Side-chain variants of a nanobody against toxin RelE3

The site on toxin RelE3 poses a problem of mixed chemistry. Strand and helix residues place hydrophobic side chains beside charges of both signs, so a binder must cover nonpolar surface without leaving polar groups buried and unpaired. Here a nanobody meets that surface in a ranked series of single edits, each made on the best design so far. Nothing was measured: the structures and outcomes alike are computed predictions.

Target sequence: MYRIVLTKRAEKSFTALPEDIQSRCGDILDELQYSFAPIRLDIIKLKGHTDTYRIRLGDWRIIYNVDKKNKLIIVYDILPRKTAYRGLKR

Starting nanobody: QVQLQESGGGLVQPGGSLRLSCAASGFTFSDTNMYWVRQAPEKGLEWVSTIHPDDGEPYYKESVKGRFTVSRDNAKNTLYLQMNSLKPEDAAQYYCATFVPVTDRIREYYRGQGTQVTVSS

Co-folded model of the target and the binder:
């Protein structure tokens, strides 16, 4: 199973999510323990970033990195569509 | 070693009350956000309440607002959920969850094994 870790920024984002989105994100965190790219989720691999993926969740995006060797998933941030690239560039 | 142990679940009539506890160990409890999460049969997870380490206003899902009260006792490393005016829709396995600092920059997600709340006449 994958260990799920969040950056400090990602945890802050998670706690500030609207309630419905927070619940759906929590479900996704649990599912990622069993599969780093579950087929039922809308996932792409980000071009130009090593082993980095984005999950589309309505108007929100979950950005995460997968370390298959160490069975570790690092959630970098959870961002609204409009501001996602601004948070990523910091 | 991080541990989260929920307790206090049981069978209660509609309109009744229960108080859930989550005993925590293996991390600095007073520095973490704590969450209550529930799952009803054949449903997804529902994140129903959040309490911060600081004196910020606790968060509640709208469907439980006014009926549930989250609290924490940092001296006992224990999270509580007081559930009043319980409805059949509140029946679920209840879990506590948190993000424990691993380094200054990352946290690890943990969720307990849960305690069952059953609401029936």
């Amino acid at each position: 199973m994958y260990r799920i870790v969040l950056t400090k920024r990602a945890e802050k984002s998670f706690t500030a999510l609207p309630e419905d989105i927070q619940s759906r994100c929590g479900d996704i965190l649990d599912e990622l323990q069993y599969s780093f790219a579950p087929i039922r989720l809308d996932i792409i691999k980000l071009k130009g970033h090593t082993d980095t993926y984005r999950i589309r969740l309505g108007d929100w995006r979950i950005i995460y990195n997968v370390d298959k060797k160490n069975k570790l998933i690092i959630v970098y941030d959870i961002l609204p569509r409009k501001t996602a690239y601004r948070g990523l560039k910091r | 070693q991080v541990q989260l142990q929920e307790s206090g679940g049981g069978l209660v009539q509609p309109g009744g009350s229960l108080r859930l506890s989550c005993a925590a160990s293996g991390f600095t409890f007073s520095d973490t956000n704590m969450y209550w999460v529930r799952q009803a049969p054949e449903k997804g997870l529902e994140w129903v309440s959040t309490i911060h380490p600081d004196d910020g206003e606790p968060y509640y899902k709208e469907s439980v607002k006014g009926r549930f009260t989250v609290s924490r006792d940092n001296a006992k490393n224990t999270l509580y959920l007081q559930m009043n005016s319980l409805k059949p829709e509140d029946a679920a396995q209840y879990y506590c969850a948190t993000f424990v600092p691993v380094t200054d920059r990352i946290r690890e997600y943990y969720r307990g094994q849960g305690t069952q709340v059953t609401v029936s006449s």

Numbering runs sequentially along each chain and follows no antibody scheme. Edited residues always belong to the binder, whose variable loops are called CDR1, CDR2 and CDR3.

1. D104W, in CDR3, is predicted to make the binder far less sticky toward the target than the starting design. The aspartate only grazes target K8, yet the mutant cannot be placed reliably on the target. So slight a contact does not explain the loss, although a bulky indole might disturb the shape of the loop.

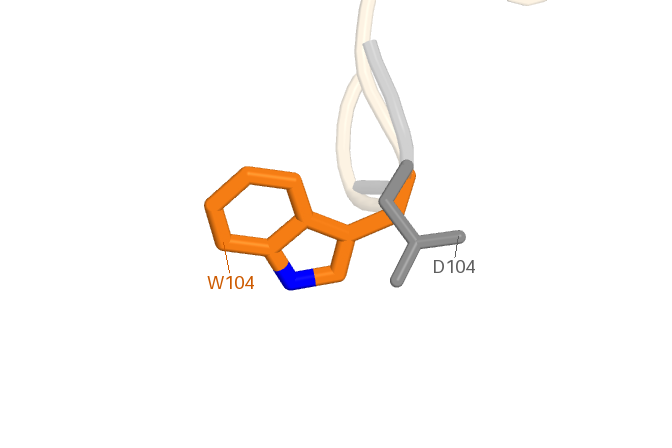
D104W is shown with the old side chain in gray and the new in orange; target residues, blue in these close-ups, are too distant to be drawn here. In every panel, a dashed line is a polar contact in that particular model; the text counts only contacts that most of the models share.

2. For E108R, in CDR3, the computed outcome is a loss of binding. The glutamate forms a salt bridge with target R3 and rests against target V5, whereas the mutant has no dependable bound arrangement. Reversing the charge probably replaces attraction to R3 with repulsion.

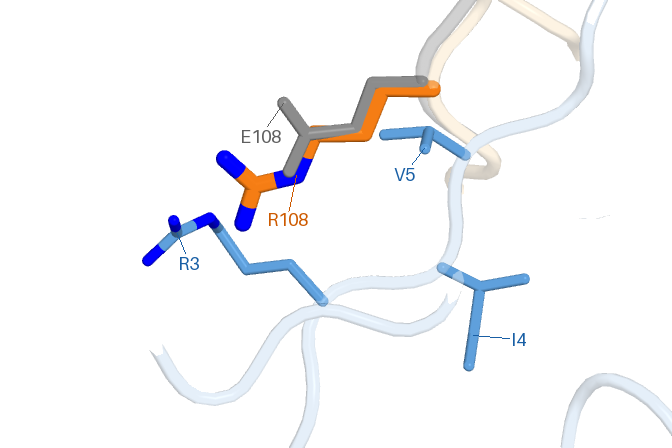
E108R with target R3, I4 and V5.

3. The CDR3 mutant F99K is modelled as a far worse binder than the starting design. The phenyl ring lies among target L6, E11, F14 and L29, a largely hydrophobic patch. With lysine no convincing complex emerges, presumably because a flexible, charged chain is costly to bury there, even near a glutamate.

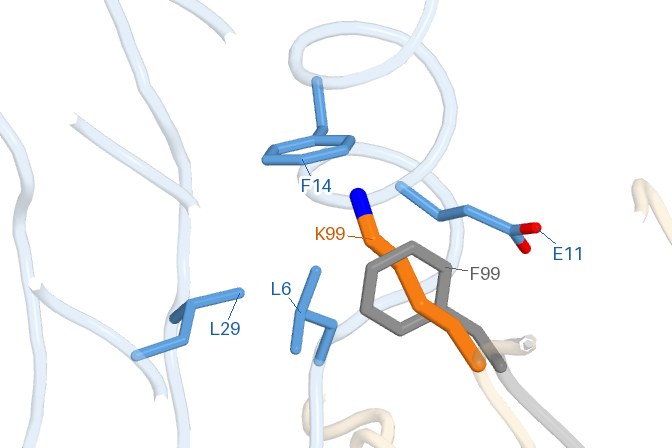
F99K, superimposed on the earlier design's pose, with target L6, E11, F14 and L29.

4. R105K, in CDR3, gives a mutant predicted to engage the target about as strongly as the starting design, which is retained. Either residue makes a backbone-to-backbone hydrogen bond with target K8. That bond needs no side-chain atoms, which may explain why the exchange is tolerated.

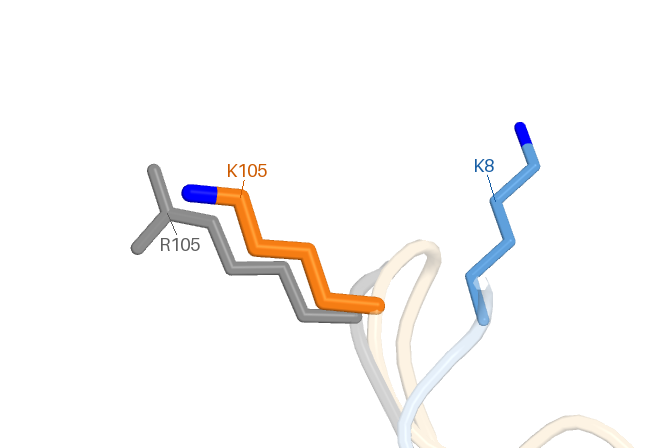
R105K beside target K8.

5. R107D, in CDR3, appears highly detrimental to predicted binding. The arginine bonds through its backbone to that of target L6, lies along target K8 and E11, and forms a salt bridge with E11. Aspartate leaves the binder's placement uncertain, plausibly because it is too short to cover the same surface and brings a negative charge toward E11.

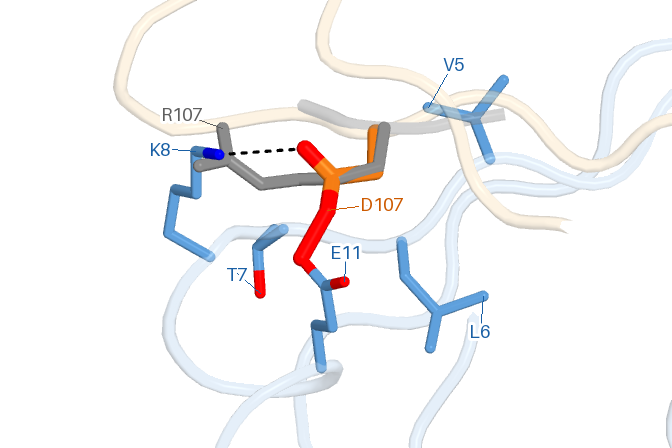
R107D with target V5, L6, T7, K8 and E11.

6. Given I106L, in CDR3, the mutant is expected to surpass the starting design in binding by a wide margin. Isoleucine only brushes target V5, L6 and T7, while leucine settles against V5 and T7, and binder E108 gains packing with target R3. Moving the branch one carbon outward seems to fit the same nonpolar volume better to the target strand. This mutant becomes the best design so far.

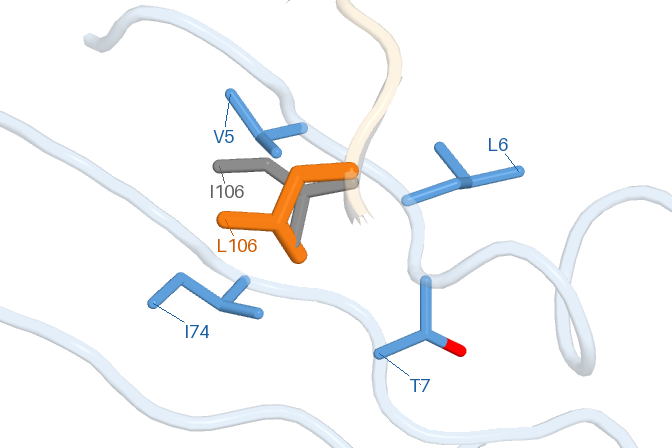
I106L with target V5, L6, T7 and I74.

7. L106F leaves predicted stickiness toward the target about where it is. The ring keeps the contacts with target V5 and T7 and reaches target I74, while binder Y59 loses its hydrogen bond to target E19. The position seems to have room for a larger hydrophobe without profiting from it, and leucine stays.

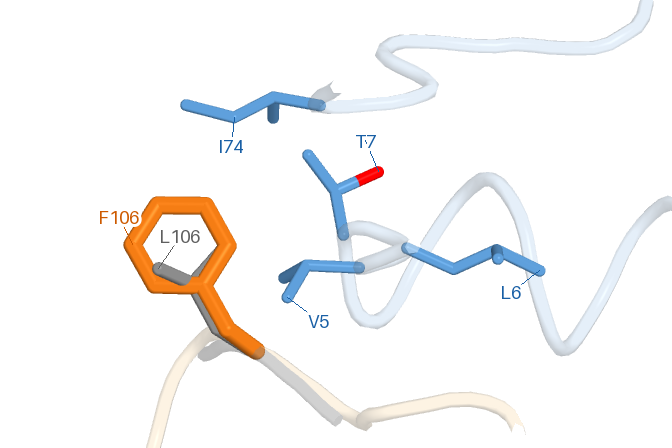
L106F with target V5, L6, T7 and I74.

8. The computed outcome of R105D is essentially no change in binding, and the edit is not kept. Aspartate preserves the main-chain hydrogen bond to target K8. Tolerance of a full charge reversal suggests that this side chain contributes little to the interface.

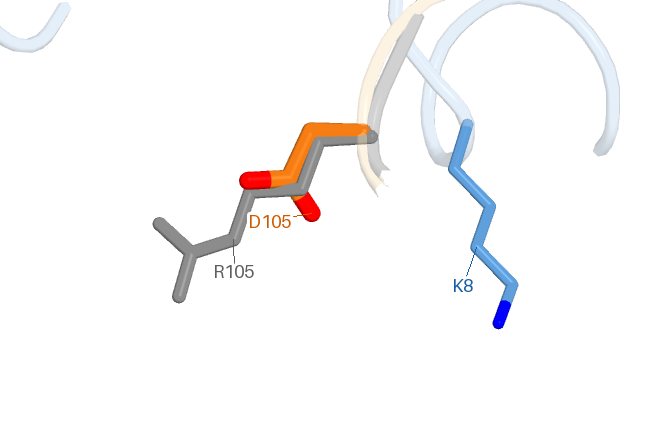
R105D beside target K8.

9. The CDR3 mutant V102I is modelled as a better binder than the best design so far. Valine has no consistent contact with the target, but isoleucine, one carbon larger, reaches target V5. The added nonpolar contact probably outweighs the loss of a backbone hydrogen bond between binder L45 and target D27. V102I is carried forward with I106L.

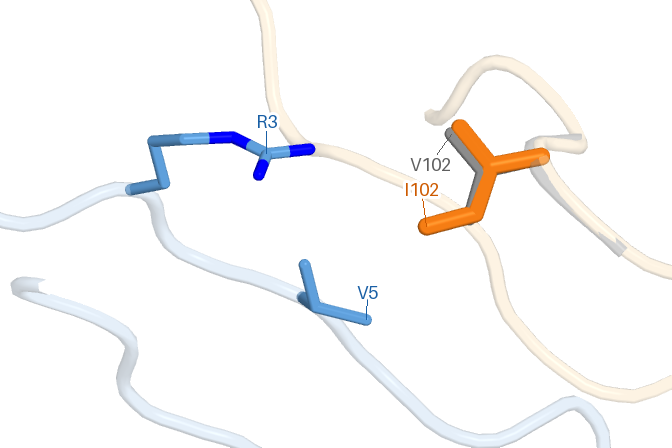
V102I with target R3 and V5.

10. With R105D on this new background, the mutant is predicted to engage the target about as strongly as the best design so far. Arginine and aspartate again make the same backbone bond to target K8, so the nearby I102 seems to give this side chain no new role. Arginine is retained.

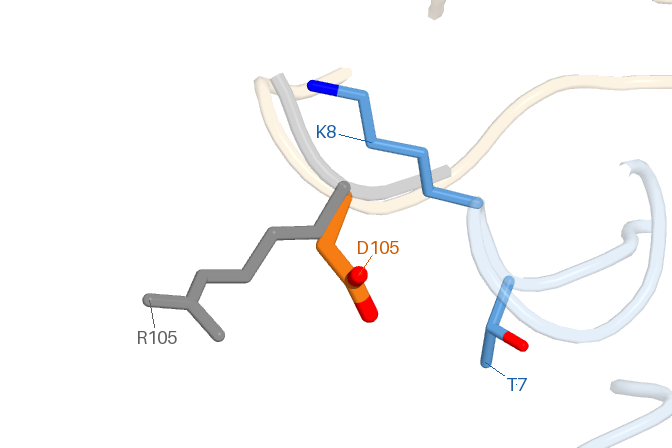
R105D with target T7 and K8.

11. F99Y appears very harmful to computed binding. Phenylalanine's seat among target L6, E11, F14 and L29 gives way to a complex that cannot be modelled with confidence. Tyrosine adds only a hydroxyl, so the patch may lack either the room or a hydrogen-bonding partner for it.

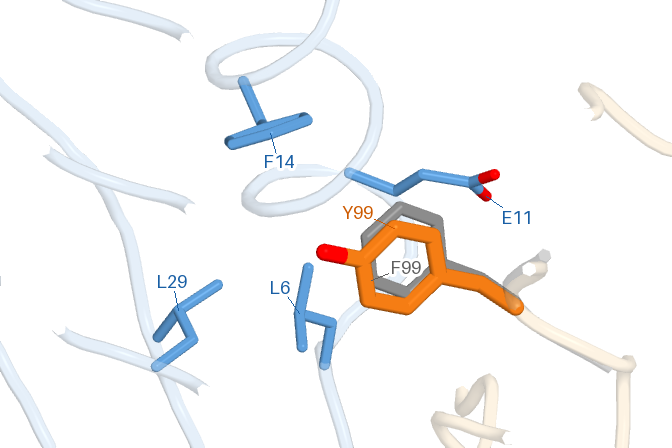
F99Y with target L6, E11, F14 and L29.

12. Given F99V, the mutant is expected to fall far short of the best design so far in binding. Valine is nonpolar, but it too yields no reliable bound structure, probably because it cannot span the patch that the ring covers. Together with lysine and tyrosine, it suggests that this position needs both the size and the nonpolar character of phenylalanine.

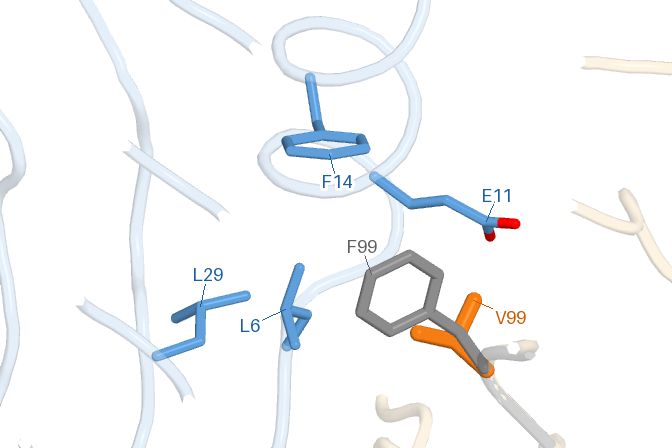
F99V with target L6, E11, F14 and L29.

13. Y109N, in CDR3, is predicted to render the binder much less sticky toward the target. Tyrosine pairs its backbone with that of target I4, lies against target I4, L29 and D30, and hydrogen-bonds to D30. The mutant finds no well-defined position on the target. Asparagine can form hydrogen bonds, but it likely lacks the reach and the broad surface needed here.

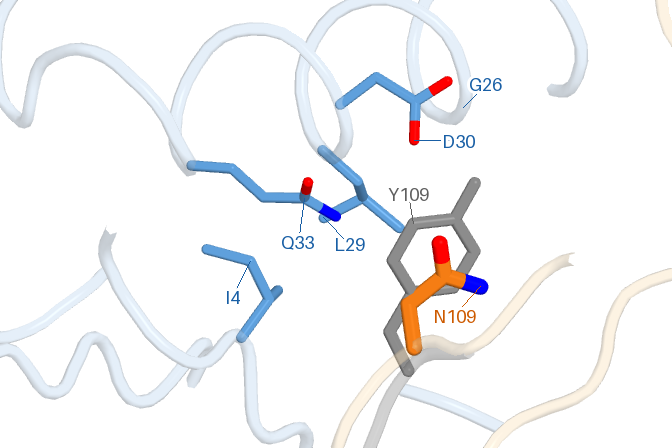
Y109N, superimposed on the earlier design's pose, with target I4, G26, L29, D30 and Q33.

14. For H52L, in CDR2, the computed outcome is an improvement in binding. Histidine only skims target T15, and leucine makes no lasting target contact. Elsewhere, binder N33 gains a hydrogen bond to T15, and binder L45 regains its backbone bond to target D27 while losing contact with target D30. Binder W47 trades contact with target F14 and G26 for target E19. The benefit may be indirect, though these mixed shifts do not establish its cause. H52L joins V102I and I106L.

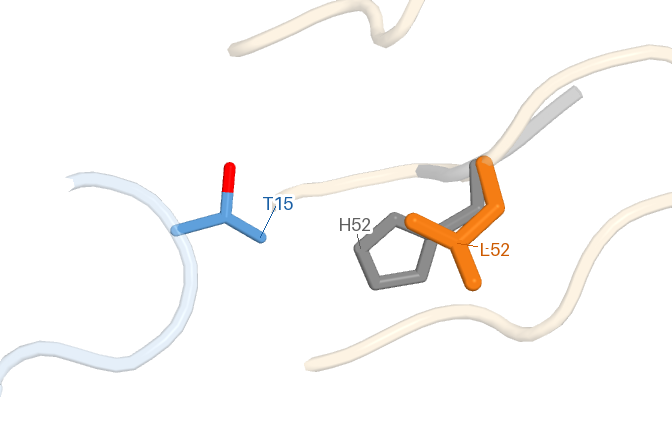
H52L beside target T15.

15. R105D, made on the design carrying L52, is modelled as about as good a binder as the best design so far. The backbone bond to target K8 persists. Binder Y35 gains a hydrogen bond to target E11, and binder W47 exchanges contact with target E19 for target F14, with no evident net effect. The edit is not carried forward.

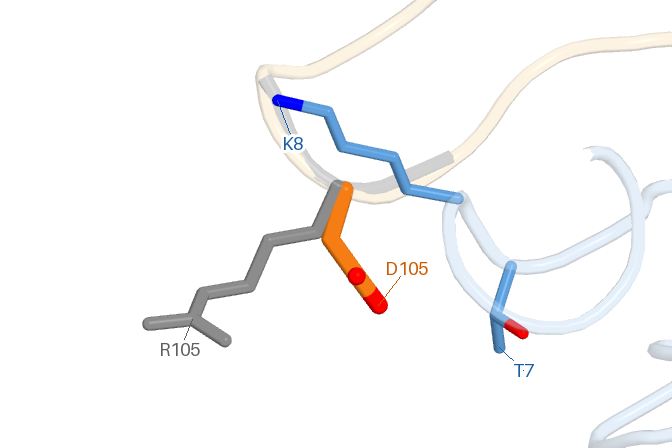
R105D with target T7 and K8.

16. The CDR2 mutant P53S is predicted to engage the target about as strongly as the best design so far. Neither proline nor serine is in regular contact with the target. Binder Y35 gains a hydrogen bond to target E11, while binder N33 loses its bond to target T15 and binder R107 its packing against E11. These changes may roughly cancel, and proline stays.

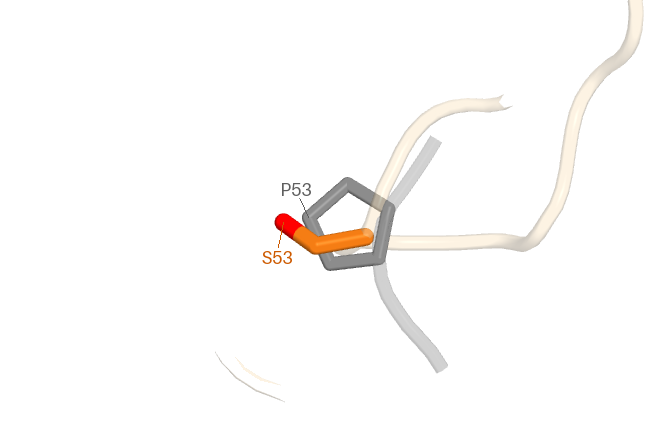
P53S, with no target residue near enough to be drawn.

17. Y109F appears strongly detrimental to predicted binding. Phenylalanine keeps the backbone bond to target I4 and the contacts with target I4 and L29, but loses both the hydrogen bond and the packing with target D30. Binder L45 gains contact with D30, and binder W47 trades target E19 for target F14 and G26, without making up the loss. Since the edit removes only the hydroxyl, its bond to D30 is probably a major part of the tyrosine's value.

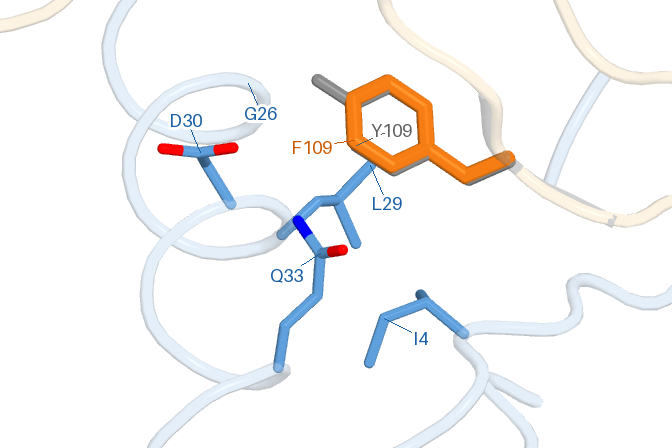
Y109F with target I4, G26, L29, D30 and Q33.

18. Given E108I, the mutant is expected to bind far more weakly than the best design so far. Isoleucine still touches target R3 but loses the glutamate's salt bridge to it and its contact with target V5. Binder I102 also parts from V5, and binder Y109 from target L29. Taken with E108R, this suggests that the negative charge matters and may help hold CDR3 in place.

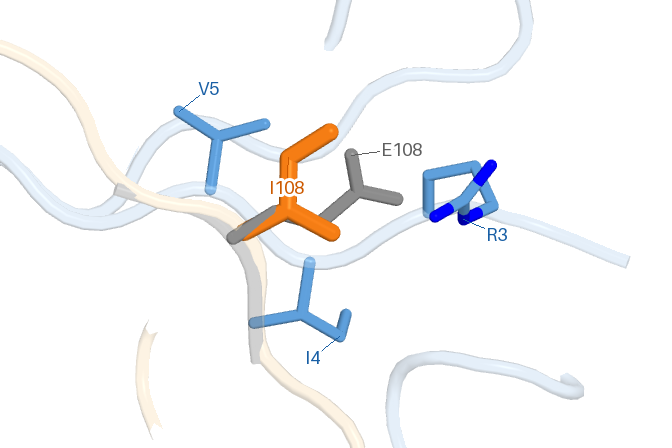
E108I with target R3, I4 and V5.

The best design overall carries H52L, V102I and I106L. It is predicted to bind far better than the starting design, and its interface is modelled with confidence.

Final nanobody: QVQLQESGGGLVQPGGSLRLSCAASGFTFSDTNMYWVRQAPEKGLEWVSTILPDDGEPYYKESVKGRFTVSRDNAKNTLYLQMNSLKPEDAAQYYCATFVPITDRLREYYRGQGTQVTVSS

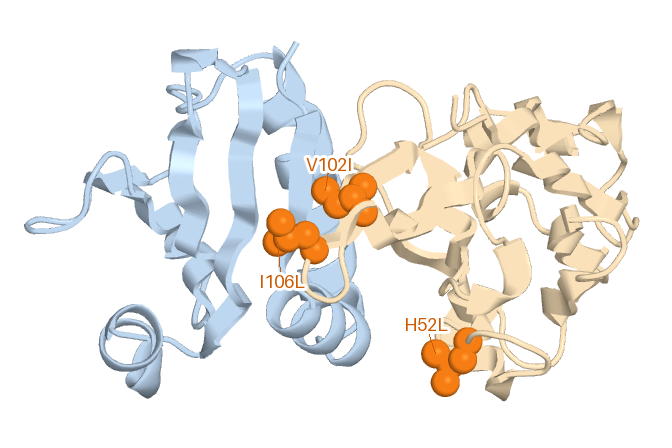
The whole final complex, with the target pale blue, the binder pale orange and the side chains that differ from the start as orange spheres.

The predictions favor a binder whose CDR3 runs along the target strand, with backbone hydrogen bonds from binder positions 105, 107 and 109 to target K8, L6 and I4. They favor phenylalanine at 99 for the hydrophobic patch, arginine at 107 opposite target E11, glutamate at 108 opposite target R3, and tyrosine at 109, whose hydroxyl reaches target D30. Around target V5 they prefer nonpolar side chains with enough reach: isoleucine at 102 and leucine or phenylalanine at 106. Leucine is preferred to histidine at 52, perhaps indirectly, while positions 53 and 105 tolerate the replacements tried. CDR1 and framework residues also contact the helical part of the site, but no edit tests them.

The predictions argue against reversing the charge at binder position 107 or 108, replacing the acid at 108 with a hydrophobe, making 99 smaller or more polar, removing the tyrosine hydroxyl at 109, or placing tryptophan at 104.